# Designing an antibody Fv against a DUF2922 protein

Target, a DUF2922 domain-containing protein from Bacillota: MAVKLTMSFKNASENTSSYSIDDPRPDVTDVEVQAVMDDMLAKNIFNTSGGDLVSVAGAKVTTTTINELI

Starting Fv, heavy and light chains: VH: QVQLVQSGAEVKKPGSSVKVSCKASGYSSLLYVINWVRQAPGQGLEWMGRVILEFGITDYAEKFKKRVTITADKSTSTAYMELSSLRSEDTAVYYCAREDLLTGQFEYWGQGTLVTVSS VL: EIVLTQSPDFQSVTPKEKVTITCSANSAVKYIYWYQQKPDQSPKLWVHGTSKLASGVPSRFSGSGSGTDFTLTINSLEAEDAATYYCHHDTRSSSTFGGGTKVEIK

Predicted starting complex, target first:
Amino acid sequence: MAVKLTMSFKNASENTSSYSIDDPRPDVTDVEVQAVMDDMLAKNIFNTSGGDLVSVAGAKVTTTTINELI
Amino acid sequence: QVQLVQSGAEVKKPGSSVKVSCKASGYSSLLYVINWVRQAPGQGLEWMGRVILEFGITDYAEKFKKRVTITADKSTSTAYMELSSLRSEDTAVYYCAREDLLTGQFEYWGQGTLVTVSS
Amino acid sequence: EIVLTQSPDFQSVTPKEKVTITCSANSAVKYIYWYQQKPDQSPKLWVHGTSKLASGVPSRFSGSGSGTDFTLTINSLEAEDAATYYCHHDTRSSSTFGGGTKVEIK
Repeated sequence: MAVKLTMSFKNASENTSSYSIDDPRPDVTDVEVQAVMDDMLAKNIFNTSGGDLVSVAGAKVTTTTINELI
Repeated sequence: QVQLVQSGAEVKKPGSSVKVSCKASGYSSLLYVINWVRQAPGQGLEWMGRVILEFGITDYAEKFKKRVTITADKSTSTAYMELSSLRSEDTAVYYCAREDLLTGQFEYWGQGTLVTVSS
Repeated sequence: EIVLTQSPDFQSVTPKEKVTITCSANSAVKYIYWYQQKPDQSPKLWVHGTSKLASGVPSRFSGSGSGTDFTLTINSLEAEDAATYYCHHDTRSSSTFGGGTKVEIK
């Protein structure tokens, strides 16, 4: 089972850039994620192909389970 | 490179207080959590509490809740832990550790501060 | 409140042999972290997310487990692996360490 937090931003070219971390805390809150994303925008240490990060587009936690049948 | 530098060793009498500092250097992030963990001689690690530096929000272990105060000065990237009403069993090395806000791992540790409480 | 129980408290192991350290929680937890501490040194993050090795940790280490039972394994013990290992569980409001397992070279 794999758990991943994906944080998505709009860049200066209006394209989406995403950053992921593995195994976020199970009790991580939307407030904590928003605070981290706002800090990433403020510090914006860039070299994206589409320019600086300019705004938050969204965040999600994805859980992947693989059941091998054979 | 993140580095946590703690204040120097202290010798205290029972009933007094101690205040240990923990300064983050190497970069200025306001969105990390400073935890305080102590270790008595020959013993394991014991979590005391934490502060989210940006917000000043604290959480304390129930055992220490009445005697510990953890504060932060975000202008200097420094966290403080003050333990009052010291007893001989409070003799320990006190560590600060930076927690990753989103994963909960204690990624960076200070060098430790020895506090000796002797009558 | 989560309580972590490590076993054994201490083990002395012949070089190149396998070391197994267990960590049991009093109720189910999602992840366990492991720290290595050598004498007179600060702890170091060793394993995160139950099974992911921290940067610089040799591949002879592995972490596994789920629910209440977790394991740190050293496939073939090297001299530099002699240390105390702690398991750790963390939530926003609370944090808990296991009692530690001291590993020595026999």

The site centres on the target's D23–T29 loop, with strand residues such as M7 and I21 and a helical face including E32, V33 and V36. Heavy-chain CDR3 reaches all three, while the light chain meets mainly the loop. Numbering runs sequentially along each chain, without an antibody numbering scheme. Nothing here was measured: all structures and binding effects are computed.

## Light-chain CDR1 and the target loop

What happens with Y to E at light-chain position 31?

Prediction: Computed binding goes down, and the starting Fv remains the working design. Y31 rests against target D23 and P26, whereas the variant has no reliable pose. Glutamate probably offers proline a poorer surface and may repel the aspartate.

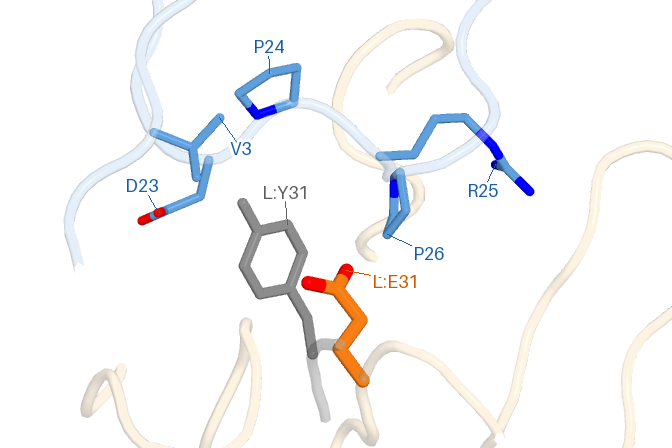
Light-chain Y31E near target D23 and P26, with the old side chain gray, the new one orange and target residues blue. Here and below, any dashes link polar atoms that lie close in one sampled model; the text counts only contacts that most of the models share.

What about K to E at neighbouring light-chain position 30?

Prediction: This variant ranks far better and becomes the working design. Both side chains lie against target P26, so the contacts leave the gain unexplained. Lysine may simply be ill suited to this spot.

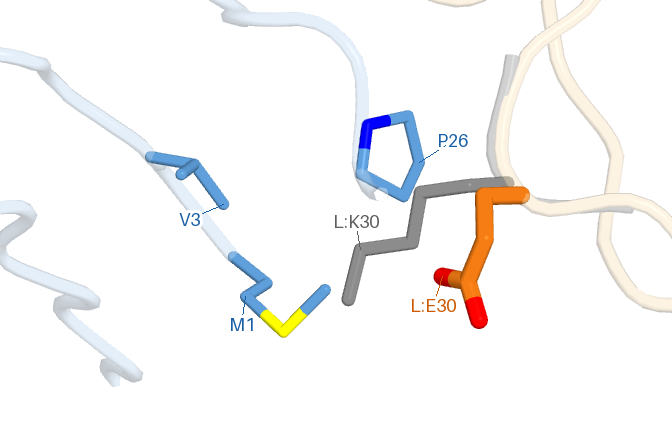
Light-chain K30E with target M1, V3 and P26.

## The surroundings of target R25

How does L to P at heavy-chain position 101, in CDR3, fare together with Y to E at light-chain position 31?

Prediction: The pair ranks far worse and is dropped. Heavy-chain L101 touches target E32 and hydrogen-bonds to R25 through its backbone, but the variant cannot be placed with confidence. Proline restricts the backbone and lacks an amide hydrogen, though the light-chain swap, unfavorable earlier, may share the blame.

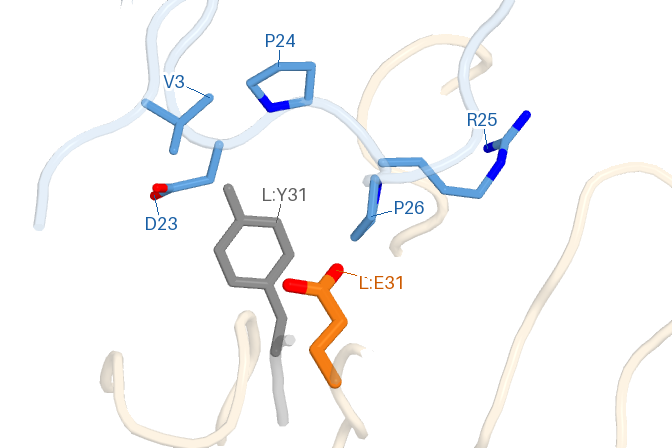
Light-chain Y31E, one of the two swaps, near target D23 and P26.

What follows from L to K at heavy-chain position 101 plus R to G at light-chain position 92, in its CDR3?

Prediction: Computed binding falls sharply, so neither is kept. The lysine gains a salt bridge to target E32 but sits near the positive R25. Glycine retains the backbone bond to target D27 while giving up arginine's T29 hydrogen bond and E32 salt bridge. Either swap could be responsible.

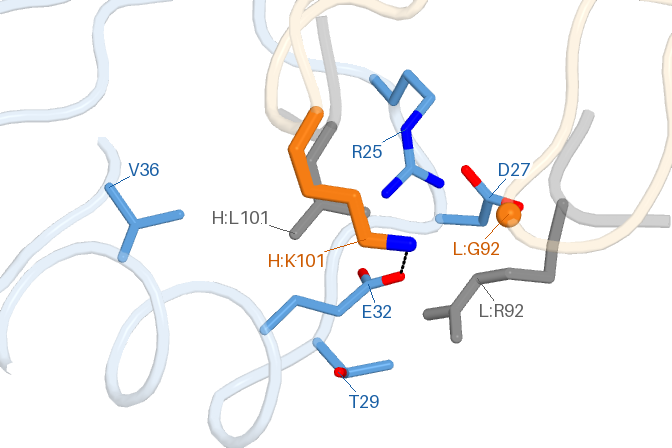
Heavy-chain L101K and light-chain R92G with target R25, D27, T29 and E32.

What does G to N do at light-chain position 49, in CDR2?

Prediction: It is predicted to destabilize the complex greatly and is set aside. Glycine only grazes target D23, while asparagine hydrogen-bonds to it. However, light-chain Y31 loses D23, and target R25 trades its bond to the heavy-chain L101 backbone for salt bridges with heavy-chain E99 and light-chain D90, close to the positive heavy-chain R50. This rearrangement seems to cost more than it supplies.

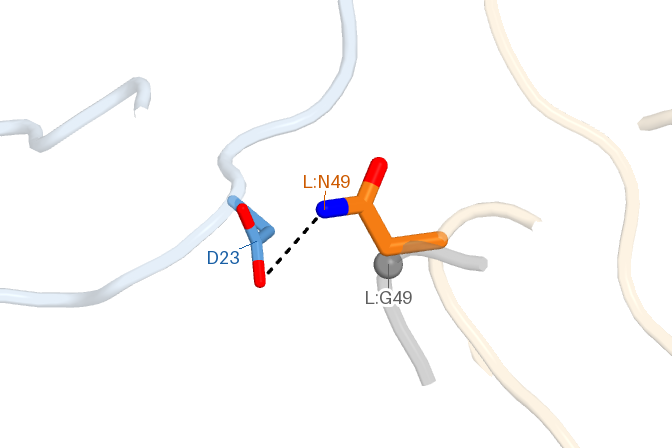
Light-chain G49N beside target D23.

And G to S at heavy-chain position 104, in CDR3?

Prediction: The predicted effect is strongly negative, and glycine stays. Serine turns a faint contact with target R25 into a hydrogen bond, but R25 switches partners as in the previous variant, again losing the heavy-chain L101 backbone. There may be little room for a side chain here.

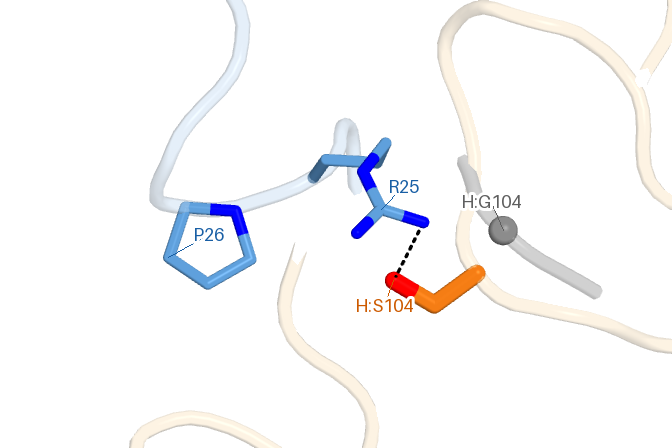
Heavy-chain G104S with target R25 and P26.

## From the target loop to the strands and helix

How does Y to L at light-chain position 31 compare?

Prediction: Computed binding goes up, and this variant becomes the working design. Leucine covers target D23 and P26 just as tyrosine does. A compact nonpolar side chain plausibly fits there better than either an aromatic ring or an acid.

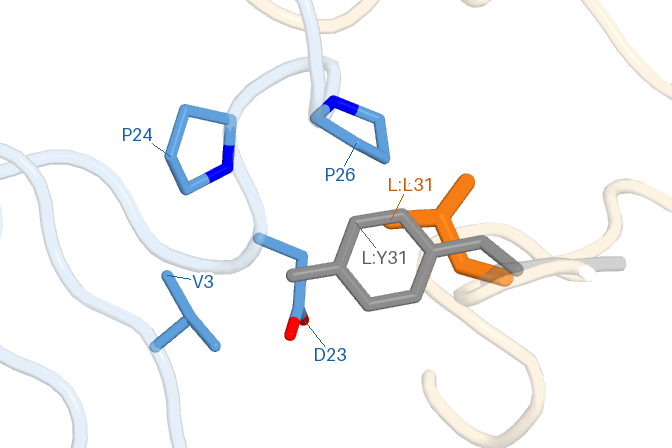
Light-chain Y31L near target D23 and P26.

What is the effect of L to E at heavy-chain position 102, in CDR3?

Prediction: The variant ranks much worse and is discarded. Leucine nestles among target L5, M7, I21, V33 and V36, with a backbone-to-backbone hydrogen bond to R25. With glutamate the pose changes, leaving the new acid beside target D39, a like charge. The hydrophobic pocket probably cannot accommodate a buried charge.

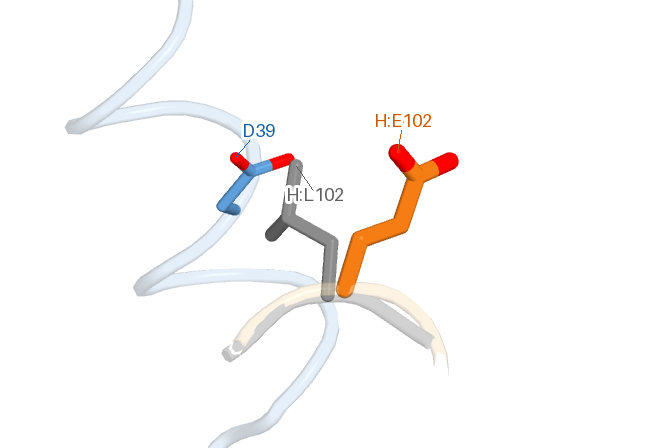
Heavy-chain L102E near target D39, with the old binder overlaid on the new pose.

## Along heavy-chain CDR3

What comes of two heavy-chain swaps, I to T at position 57 in CDR2 and T to Y at position 103?

Prediction: Computed binding is essentially unchanged, and neither is adopted. Position 57 has no lasting target contact either way. Threonine at 103 skims target I21 through R25, while tyrosine settles on I21. Heavy-chain L101 gains target V36, and L102 exchanges L5 for V28 and E32, without net benefit.

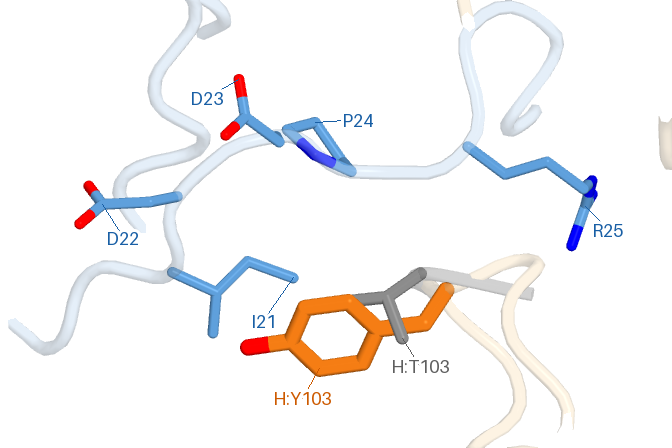
Heavy-chain T103Y beside target I21 through R25.

What if T to Y at heavy-chain position 103 comes with E to N at heavy-chain position 99?

Prediction: This pair is predicted to stabilize the complex, and both enter the working design. Tyrosine again meets target I21, while position 99 makes no steady target contact before or after. In heavy-chain CDR1, Y27 and S29 now reach target I45 and F46, respectively. Light-chain R92 loses its salt bridge to target E32 but also its close approach to R25. The previous variant hints that N99 matters, perhaps indirectly, but neither swap is tested alone.

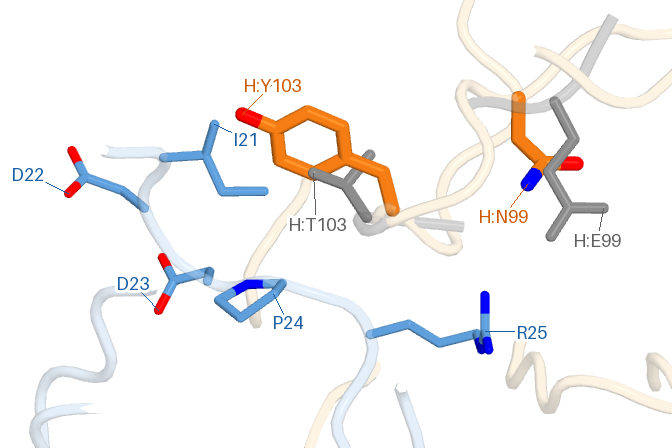
Heavy-chain T103Y and E99N with target I21 through R25.

In this background, how does G to S at heavy-chain position 104 fare?

Prediction: It ranks worse and is not retained. Serine merely brushes target R25 and P26, and light-chain L31 loses touch with D23. Even a small side chain may disturb how the loops fit together.

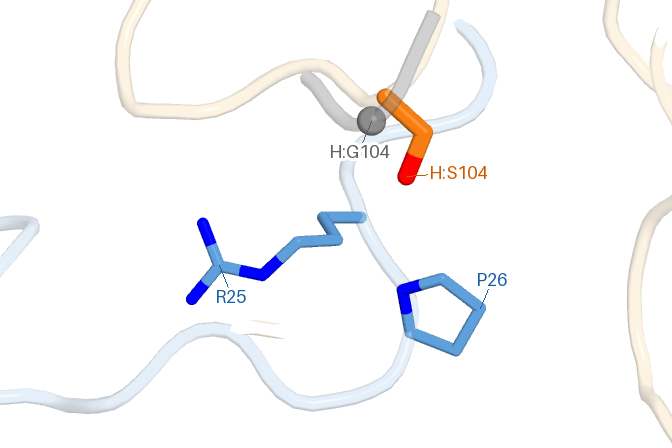
Heavy-chain G104S beside target R25 and P26.

What does L to Y at heavy-chain position 101 bring?

Prediction: The predicted effect is negative, so leucine remains. Tyrosine preserves the backbone bond to target R25 and the contacts with E32 and V36, and heavy-chain L30 gains target M40. These contacts do not explain the decline, though the ring may fit the helix less well.

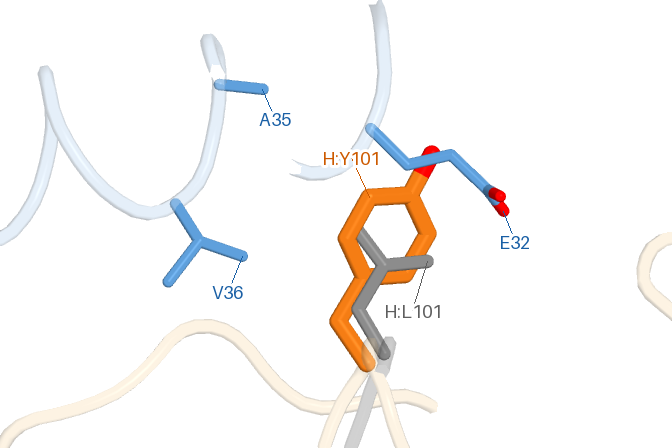
Heavy-chain L101Y against target E32, A35 and V36.

How about Y to I at heavy-chain position 103?

Prediction: The ranking is about level, and the working design keeps tyrosine. Isoleucine also rests on target I21, suggesting that nonpolar bulk suffices. Elsewhere in the heavy chain, L30 gains target M40, L101 loses E32 and L102 loses M7.

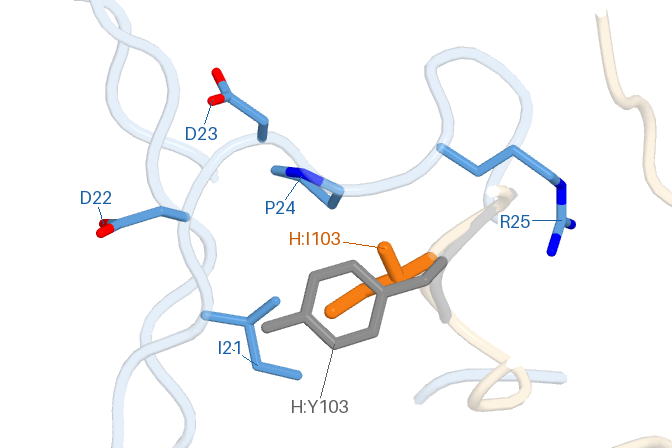
Heavy-chain Y103I beside target I21 through R25.

What happens with G to E at heavy-chain position 104?

Prediction: Computed binding drops steeply, and the swap is rejected. Glutamate forms a salt bridge with target R25 but also approaches the acidic D27. Heavy-chain L101 loses its backbone bond to R25, which now bonds to the Y103 backbone, and L102 loses target M7 and V28. As with serine, crowding is a plausible cause.

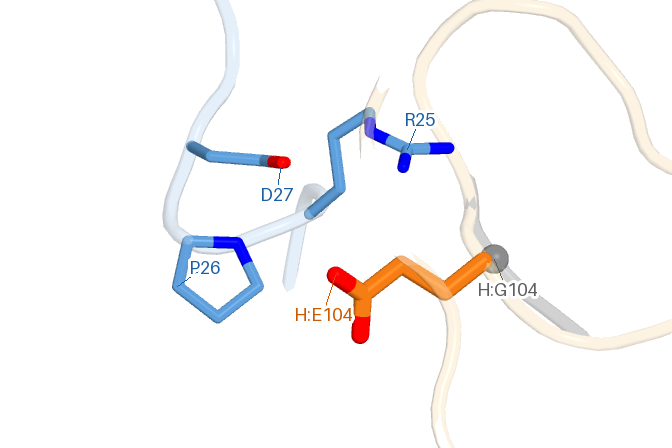
Heavy-chain G104E with target R25, P26 and D27.

## The light chain beside target P26 and D27

What does E to T do at light-chain position 30?

Prediction: The predicted effect is neutral, and glutamate stays. Threonine keeps the contact with target P26. The earlier gain here therefore probably comes from removing lysine, with no need for a negative charge.

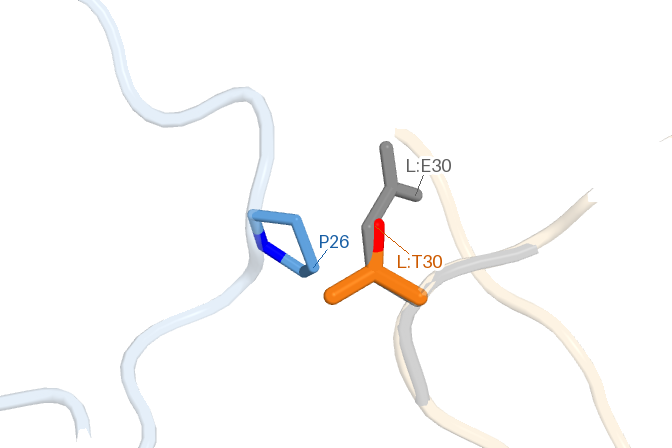
Light-chain E30T beside target P26.

And T to R at light-chain position 91, in CDR3?

Prediction: Computed binding holds steady, and the swap is not carried forward. Threonine lightly touches target R25 and D27. Arginine lies against D27 without forming a salt bridge, which may be why the opposite charges bring no gain.

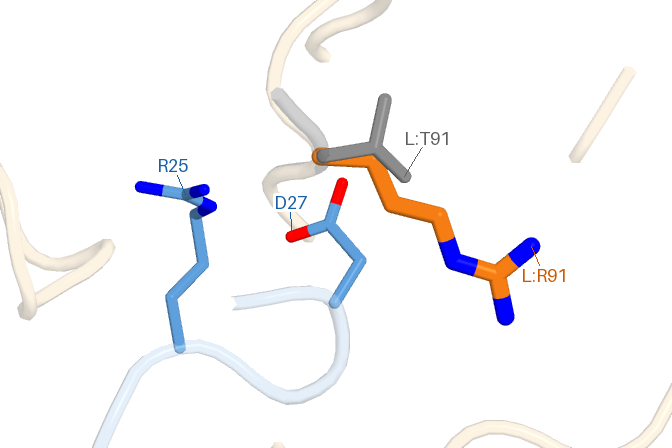
Light-chain T91R with target R25 and D27.

## What the target wants

The best design carries light-chain K30E and Y31L with heavy-chain E99N and T103Y. It ranks far better than the start, and its interface is modelled with confidence.

Final Fv: VH: QVQLVQSGAEVKKPGSSVKVSCKASGYSSLLYVINWVRQAPGQGLEWMGRVILEFGITDYAEKFKKRVTITADKSTSTAYMELSSLRSEDTAVYYCARNDLLYGQFEYWGQGTLVTVSS VL: EIVLTQSPDFQSVTPKEKVTITCSANSAVELIYWYQQKPDQSPKLWVHGTSKLASGVPSRFSGSGSGTDFTLTINSLEAEDAATYYCHHDTRSSSTFGGGTKVEIK

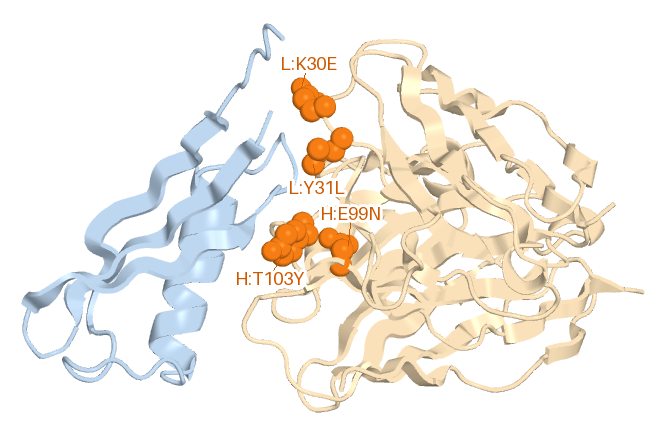
The final complex, with the target pale blue, the binder pale orange and side chains that differ from the start as orange spheres.

In the heavy chain, the predictions favor leucine at 102, filling the pocket of target M7, I21, V28, V33 and V36, and leucine at 101 against the helix, with both backbones bonded to target R25. They favor glycine at 104 and accept tyrosine or isoleucine at 103 alongside N99. Heavy-chain Y27, S29 and L31 extend the modelled interface, though none is varied.

In the light chain, they favor leucine at 31 over target D23 and P26, glutamate or threonine in place of lysine at 30, and glycine at 49. Light-chain K52, paired with target D23, and R92, beside D27 and E32, also contribute contacts but are never changed alone.

The predictions argue against glutamate at heavy-chain 102 or light-chain 31, tyrosine at heavy-chain 101, and new hydrogen bonds or salt bridges that come at the cost of target R25's bond to the heavy-chain L101 backbone.